# Building a Minibinder Against a DUF1877 Domain-Containing Protein

Our target is a DUF1877 domain-containing protein from unclassified *Streptomyces*.

Target sequence: MAVTQQLARVTAEYLALCRTRAEESSDGDHQWDPSEADCLDLDWAPVMLERACRFAGVSEVHLAALRQATDGGVAMDVDFLNAHPHAIGPFGPAPAALEPLAVWRVCGLLGEMDLQAVLEVLPLDIHEAGALIGHGAEGLGDGARTYLMDHFEALREFYAGASERGLAVVSWWD

Starting binder: SVFPHADEKPTRKHKMLVAEAIKLAYDNYDLSEDQKRDVMYMIRMVHDESALEELISKLKARVPFEEIESFLEDYIRNN

Structure prediction before any mutation:
Amino acid sequence: MAVTQQLARVTAEYLALCRTRAEESSDGDHQWDPSEADCLDLDWAPVMLERACRFAGVSEVHLAALRQATDGGVAMDVDFLNAHPHAIGPFGPAPAALEPLAVWRVCGLLGEMDLQAVLEVLPLDIHEAGALIGHGAEGLGDGARTYLMDHFEALREFYAGASERGLAVVSWWD
Amino acid sequence: SVFPHADEKPTRKHKMLVAEAIKLAYDNYDLSEDQKRDVMYMIRMVHDESALEELISKLKARVPFEEIESFLEDYIRNN
């Protein structure tokens, strides 16, 4: 199992329930178990997406939204999800989250982005494009554009569903 | 995943080496949030345990961070 960027979209009530479970448990057992249908594995795509978007001149507002979409924010304290021995992501940065209003805003900003236009700015030469994106993108060869497009589309669809349902998004590495 | 080694199951030792390297990078260097994110992603792409052990040795020795970045970039480029 690779250590990759994980997202789950959940109700604020479910998060509060998990927090209460952890507080009432002698060893902090939050019983975090979001539905598979509400989870997204972004692999290593987030940093590559950011590099491509930055190269293409995407605005700082949209770059920040992309970062928040993948890494979460500081406003919601979800540290209980990573308390030993029930840590959901013990091999990386602590979990973070976005409350439903932030999810709604991020969804809108992601919807304004045109990743196809971003990818068209990248050099046609596969080696040059891969070097620009970095983080092993050279190993993807011809597949780098498809890899980035597929993960961005999944991210956007994930946030659209979360926004429509008034959900929070939790991010972690596992 | 389409990355060459992404579908290989990491050993428990491999996972512990990755976690140790990330912690050392965060603890031993005064990194910006962007630098922390970049180095974390690069460390997670190192699939060779001996390369991770060499990286950990460099981090413990507190070599200049530019040397850490070069080591990781060279590894990823060549592997």

Every structure and binding effect in this talk is computed, not measured, and would need experiments to confirm it.

## 1. R37K + Y41F

The starting design is our first baseline. Both mutations sit in the binder's helix 3. R37K keeps a positive charge but changes the group that carries it; Y41F removes only a hydroxyl. The model settles on no trustworthy pose for the baseline, so we can't say what R37 or Y41 touches.

This variant is predicted to bind worse, and the baseline stays. It has no reliable pose either, so the contacts can't explain the result. One possibility is that arginine's extra hydrogen-bonding capacity or tyrosine's hydroxyl matters.

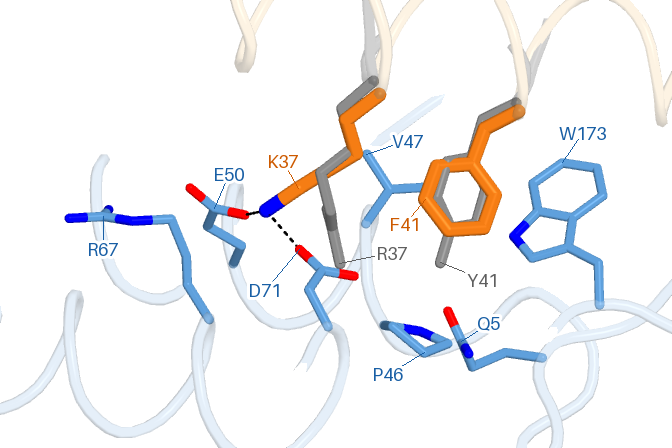
Close-up of R37K and Y41F, with the old side chains in gray, the new ones in orange, and the target's Q5, P46, V47, E50, R67, D71 and W173 in blue. Here and below, any dashes link polar atoms that lie close in one sampled model; a bond that most other predictions lack is treated as absent in the text.

## 2. E8F + Y26P + D38Q

These mutations are spread out: E8 is in a loop, Y26 in helix 2 and D38 in helix 3. Two remove a negative charge, and the third puts a proline inside a helix. The baseline contacts are still unknown.

The combination is expected to reduce affinity, so it is set aside. Again the pose is too uncertain to read. Proline commonly disrupts helices, which makes Y26P a reasonable suspect, but nothing here separates it from its two companions.

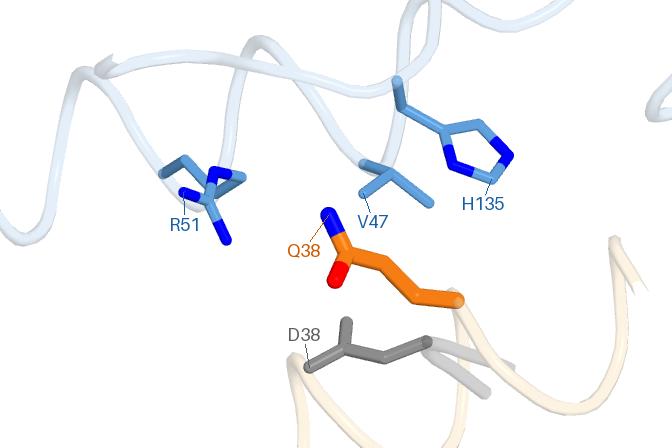
Close-up of D38Q, with the target's V47, R51 and H135.

## 3. S1N + R44A + H47Y

S1 is at the very start of the binder, R44 is near the end of helix 3, and H47 is in the loop that follows. R44A is the drastic one, trading a long, charged side chain for a very small one. What the old residues touch remains unresolved.

This variant is predicted to bind better, and all three mutations carry forward into the new baseline. It also gives us a pose we can read. A44 sits against the target's W173, Y47 just grazes M1, and N1 makes no lasting contact. Perhaps a small, nonpolar residue suits the space beside W173 better than arginine does, though the three mutations share the credit.

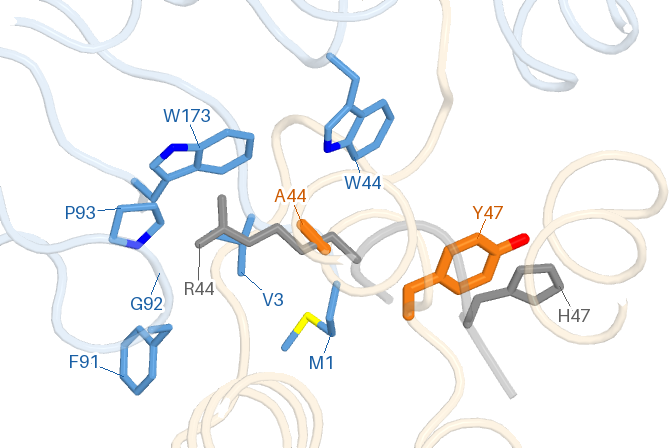
Close-up of R44A and H47Y, with the target's M1, V3, W44, F91, G92, P93 and W173.

## 4. A44W + I76T

Now position 44 goes from very small to very large. In the baseline, A44 rests against the target's W173. I76, in helix 5, only brushes H135 and G136, and I76T makes it more polar.

The pair is computed to be unfavorable, and A44 and I76 stay. The confident pose disappears. A likely reason is bulk: tryptophan may not fit where alanine sits so close to the target. I76T could contribute too.

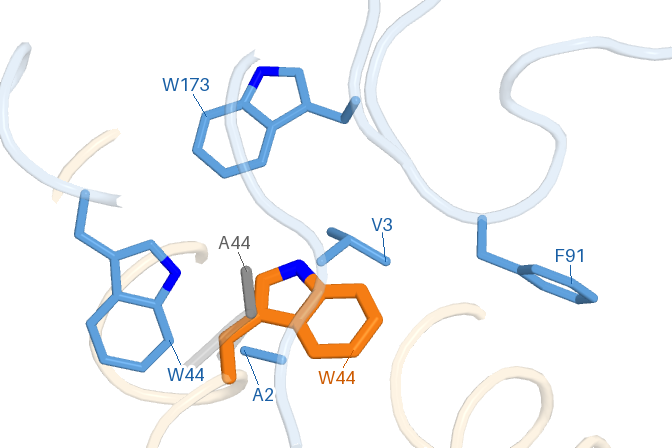
Close-up of A44W, with the target's A2, V3, W44, F91 and W173.

## 5. M16K + R37M + Y41E

With a readable baseline, we can see what is at stake. M16, in helix 2, lightly touches the target's F91. R37 forms salt bridges with E50 and D71, hydrogen-bonds to T70, and lies against R67 despite their matching charges. Y41 hydrogen-bonds to Q5 and nestles among W44, P46, V47 and W173.

Together the mutations are predicted to destabilize the complex, and the baseline is unchanged. No dependable pose remains. The variant gives up the positive charge facing two acids and puts a charged glutamate where an aromatic ring met mostly nonpolar residues. Either could plausibly hurt.

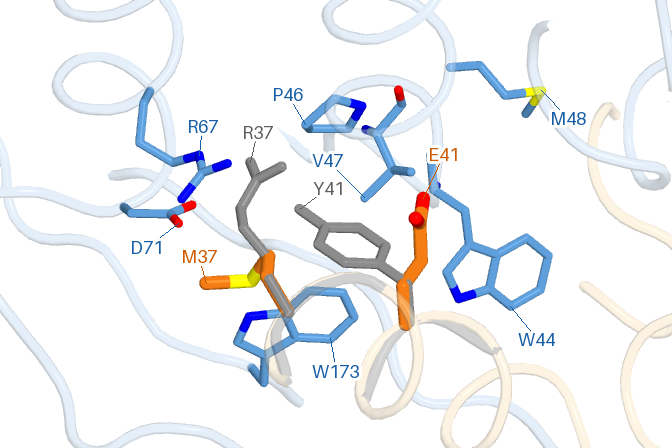
Close-up of R37M and Y41E, the variant laid onto the earlier design's pose, with the target's W44, P46, V47, M48, R67, D71 and W173.

## 6. R37M + Y47R

R37M returns with a different partner. R37 still holds its salt bridges to the target's E50 and D71, and Y47 still just grazes M1.

Affinity is expected to drop, so neither mutation is kept. The pose is lost once more. Methionine is about as long as arginine's nonpolar stretch but has no charge to offer E50 or D71, which probably matters. Y47R, which adds a positive charge in the loop, can't be ruled out as a cause.

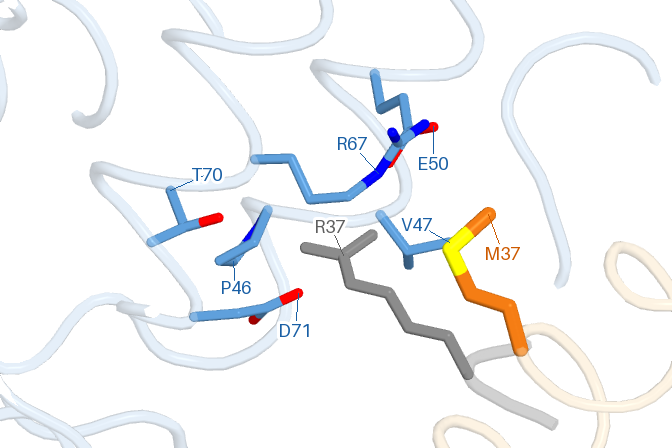
Close-up of R37M, with the target's P46, V47, E50, R67, T70 and D71.

## 7. K15V + A19G + R37E

Here R37 reverses its charge. Meanwhile, two helix 2 residues change: K15, which lies on the target's F91 and forms a salt bridge with D174, and A19, which also rests on F91.

The variant is predicted to bind about as well as the baseline, which stays in place. V15 now contacts P90 and F91, while G19 only skims F91. E37 sits near E50, a like charge, but it also touches V47 and forms a salt bridge with R67. Elsewhere, P10 gains contact with D174 and M42 with H135, while Y41 loses P46 and R77 loses H135. The new R67 pairing may help offset the lost ones.

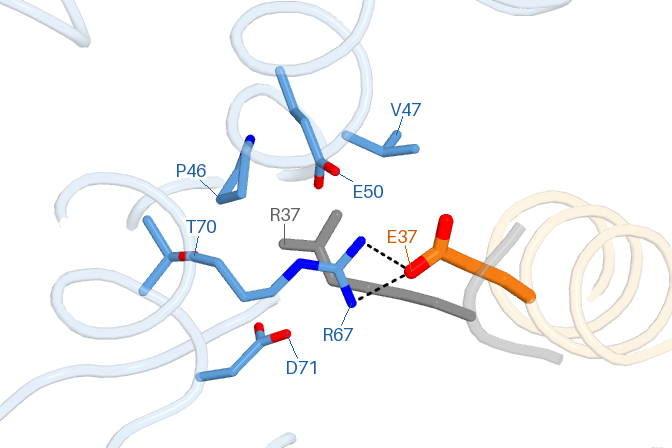
Close-up of R37E, with the target's P46, V47, E50, R67, T70 and D71.

## 8. D7E + K15N + R37Y

D7, in a loop, has no lasting target contact. K15 and R37 are the baseline's positive charges facing the target's acids: K15 pairs with D174, R37 with E50 and D71. Both become neutral here.

This one is predicted to bind far worse, and the baseline holds. No pose is convincing. Losing both charges is the likeliest reason. Unlike the glutamate we just saw at position 37, tyrosine can't form a salt bridge with R67 in exchange.

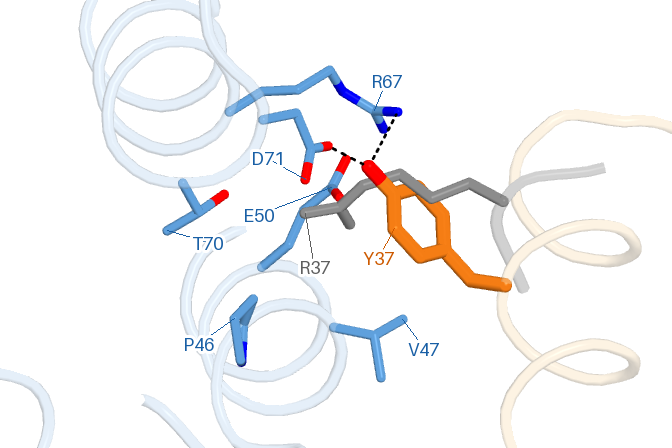
Close-up of R37Y, with the target's P46, V47, E50, R67, T70 and D71.

## 9. D34E + R62K

Both mutations preserve charge. D34, in helix 3, forms a salt bridge with the target's R67. R62 lies in a loop away from the target.

The variant is computed to be favorable, and D34E and R62K join the baseline. E34 keeps the salt bridge to R67, although it now sits near the like-charged E50. K62 still touches nothing, and A44 gains contact with V3. Glutamate's extra length may suit the reach to R67, but the contacts alone don't settle why the prediction improves.

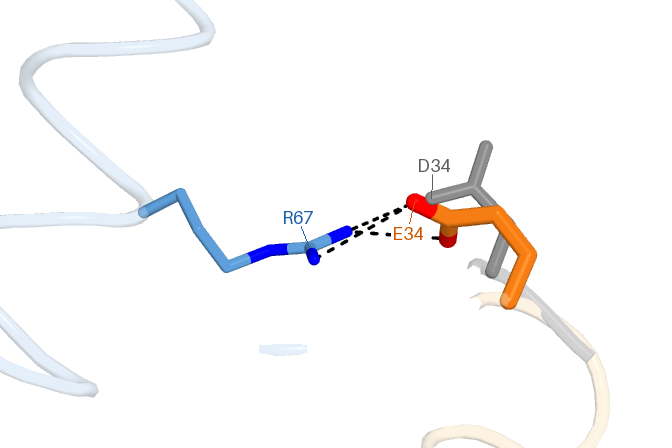
Close-up of D34E, with the target's R67.

## 10. P4E + A19S + E49D

P4 in helix 1 and E49 in helix 4 make no lasting contact with the target. A19, in helix 2, rests on the target's F91.

Together these mutations are predicted to stabilize the complex, and all three are carried forward. S19 stays against F91, and its side chain now hydrogen-bonds to the backbone of P90. D49 brushes M1, while E4 touches nothing. N1 shifts its hydrogen bond from D43 to the backbone of G139, and V2 loses L140 and Y147. Serine plausibly helps by adding a polar group while staying small, but the credit is shared.

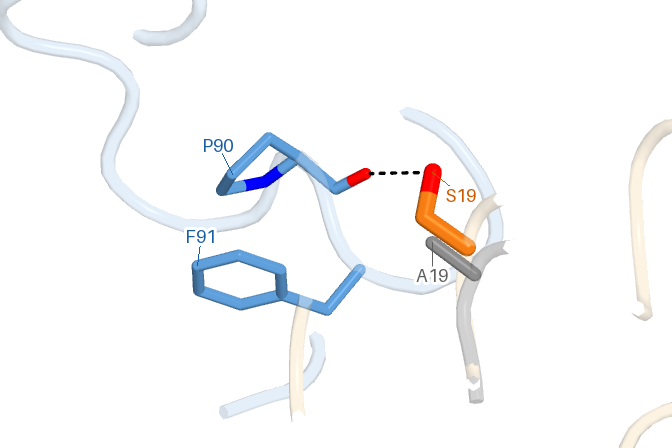
Close-up of A19S, with the target's P90 and F91.

## 11. R37Q + Y41I + Y47F

In the current baseline, R37 still bridges the target's E50 and D71, Y41 sits among W44, P46, V47 and W173, and Y47 grazes M1. All three lose a charge or a hydroxyl.

The result is predicted to bind worse, and the baseline stays. I41 keeps W44, V47 and W173 and adds H135, but loses P46. F47 makes firmer contact with M1. Q37, however, has no lasting contact, and E34 loses its salt bridge to R67. The missing charge pairs probably outweigh the nonpolar gains.

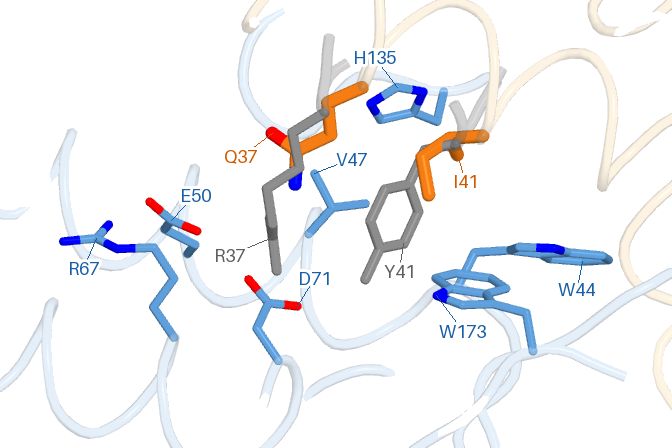
Close-up of R37Q and Y41I, with the target's W44, V47, E50, R67, D71, H135 and W173.

## 12. K9L + P10M + M16K

Two loop residues become larger or greasier, and one helix 2 residue becomes charged. K9 skims the target's M1, P10 lies against A2, and M16 skims F91.

No real change in affinity is expected, so the baseline remains. L9 now contacts A2 and W44, and M10 reaches M1, but K16 touches nothing lasting. E8 also loses its hydrogen bond to the backbone of M1, and T11 its contact there. The new nonpolar contacts may simply be balanced by those losses.

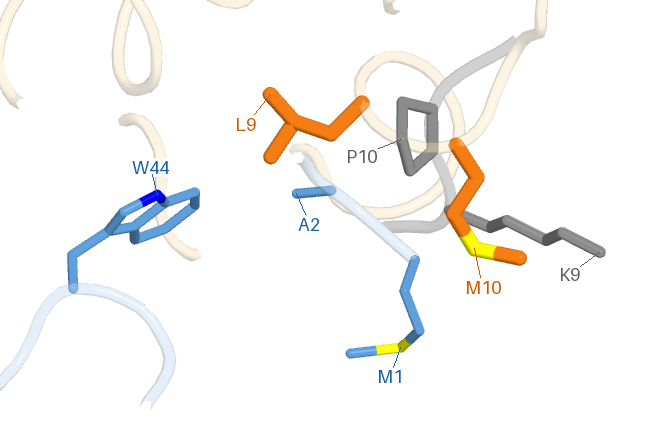
Close-up of K9L and P10M, the old binder laid onto the new pose, with the target's M1, A2 and W44.

## 13. R37A + Y47M

This time R37 is cut back almost to the backbone, removing both its charge and its length. The baseline still has R37 paired with the target's E50 and D71, and Y47 lightly touching M1.

The variant is predicted to bind far worse, and both mutations are dropped. There is no reliable pose. Alanine is too short and has no charge to replace arginine's salt bridges, which is the likeliest explanation, though Y47M changes at the same time.

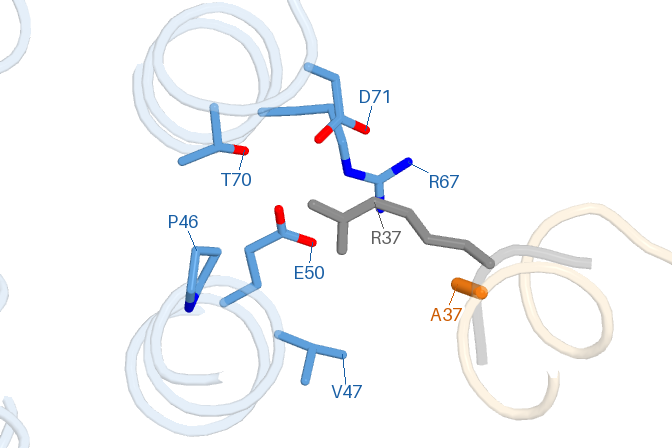
Close-up of R37A, the variant laid onto the earlier design's pose, with the target's P46, V47, E50, R67, T70 and D71.

## 14. N1R + R37M + D38Q

Here one positive charge appears as another goes. N1 touches the target's G139 and hydrogen-bonds to its backbone; R37 keeps its two salt bridges; D38 grazes V47.

This variant is expected to reduce affinity greatly, so the baseline stands. Yet its pose is readable: R1 forms salt bridges with D41 and D43, M37 still lies against R67, and Q38 brushes R51 and H135. New charge pairs at position 1 apparently don't make up for those lost at position 37, although D38Q may also play a part.

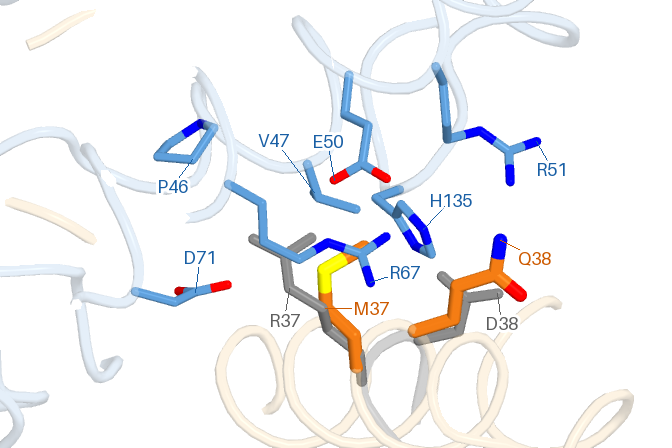
Close-up of R37M and D38Q, with the target's P46, V47, E50, R51, R67, D71 and H135.

## 15. A25L + A51D

Neither residue touches the target. A25 is in helix 2 and A51 in helix 4; one becomes larger and greasier, the other acidic.

The pair is predicted to bind better, and both mutations enter the baseline. L25 and D51 still make no contact themselves. The one gain at the interface is a hydrogen bond from D38's backbone to the target's H135. That hardly explains the improvement; an effect within the binder itself is possible but unproven.

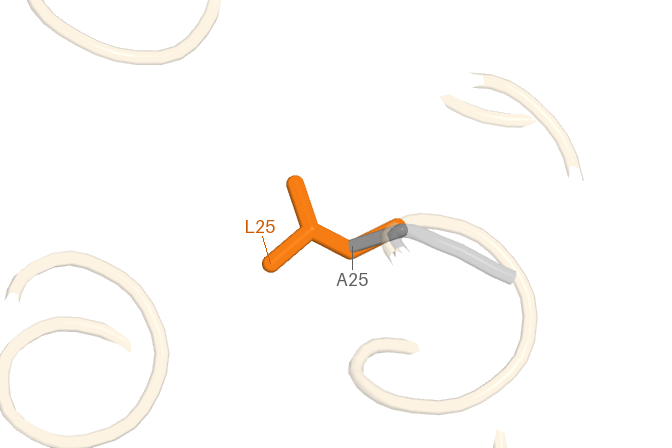
Close-up of A25L, with no target residue close enough to be drawn.

## 16. V2A + K15Y

V2, in helix 1, brushes the target's W44. K15 lies on F91 and forms its salt bridge with D174. One side chain shrinks, and the other swaps its charge for an aromatic ring.

The variant is predicted to destabilize the complex severely, and V2 and K15 remain. On paper the contacts look rich: A2 rests on W44, while Y15 meets V3, F91 and D174 and hydrogen-bonds to D174. D38's backbone loses its hydrogen bond to H135, and M45 loses contact there. Swapping a salt bridge for a neutral hydrogen bond may cost something, but the contacts don't account for so large a drop.

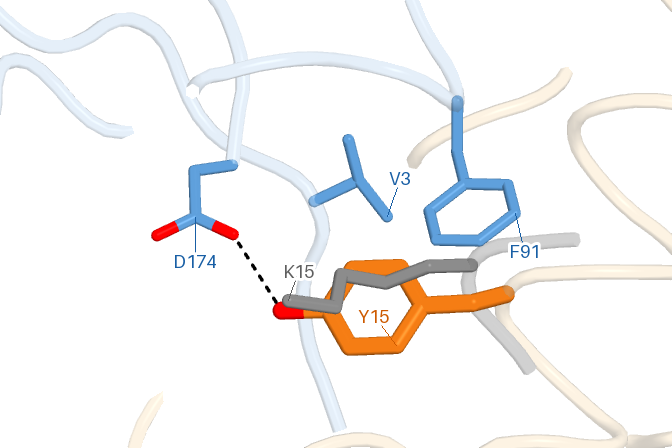
Close-up of K15Y, with the target's V3, F91 and D174.

## 17. D27E + Q35E + K36Q

D27 is in helix 2; Q35 and K36 are neighbors in helix 3. None has a lasting contact with the target. D27E preserves charge, while the other two make the binder more negative.

This combination is computed to be favorable, and all three mutations are kept. The new residues don't touch the target either, so the contacts offer no explanation, and nothing shows which mutation matters.

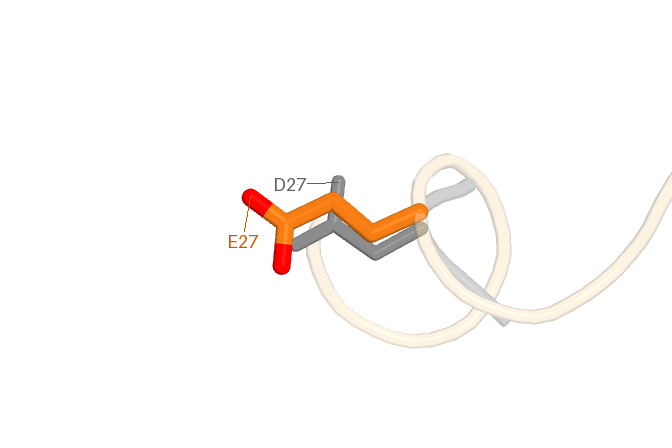
Close-up of D27E, with no target residue close enough to be drawn.

## The best design

That variant is the best of the whole series, and it is predicted to bind far better than the starting design.

Final binder: NVFEHADEKPTRKHKMLVSEAIKLLYENYDLSEEEQRDVMYMIAMVYDDSDLEELISKLKAKVPFEEIESFLEDYIRNN

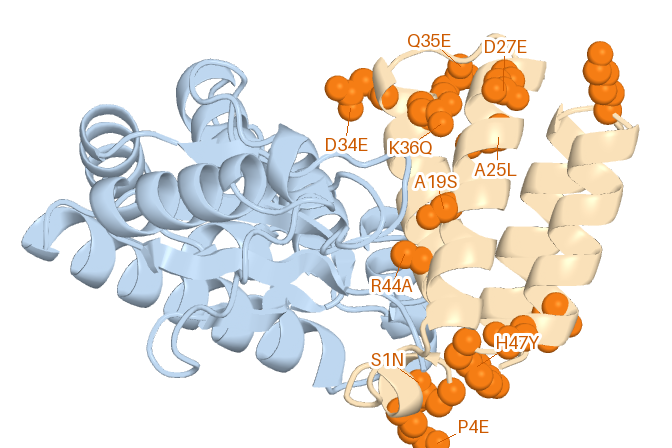
The whole final complex, with the target in pale blue, the binder in pale orange, and the side chains that differ from the start as orange spheres.

## What this target wants from a binder

The predictions favor a helix 3 that matches the target's charges. Position 37 is the clearest case: arginine faces E50 and D71, and lysine, methionine, tyrosine, glutamine and alanine all appear in variants predicted to be worse. Glutamate roughly breaks even, perhaps through R67. Every one of those variants carries other mutations, so the evidence is consistent rather than clean. Position 34 favors an acid facing R67.

Position 41 seems to want tyrosine among W44, P46, V47 and W173. Phenylalanine, glutamate and isoleucine all fare worse, but always alongside a change at R37. Position 44 favors something small beside V3 and W173, with tryptophan a poor prospect.

On helix 2, lysine at position 15 suits D174 and F91. Asparagine and tyrosine appear in much worse variants, while valine is tolerated in one combination. Position 19 favors a small residue, with serine the best choice so far, near P90 and F91.

The final pose also puts F3 among W44, M48, G136, L140 and Y147, and both I22 and M40 against P93 and W173. Those nonpolar contacts look worth keeping, though no variant tests them.

What to avoid, then, is removing the charge at position 37, adding bulk at 44, and, more tentatively, placing proline within helix 2. And don't judge a variant by its contacts alone: some predicted gains come from residues that never touch the target, and one contact-rich variant is predicted to be far worse.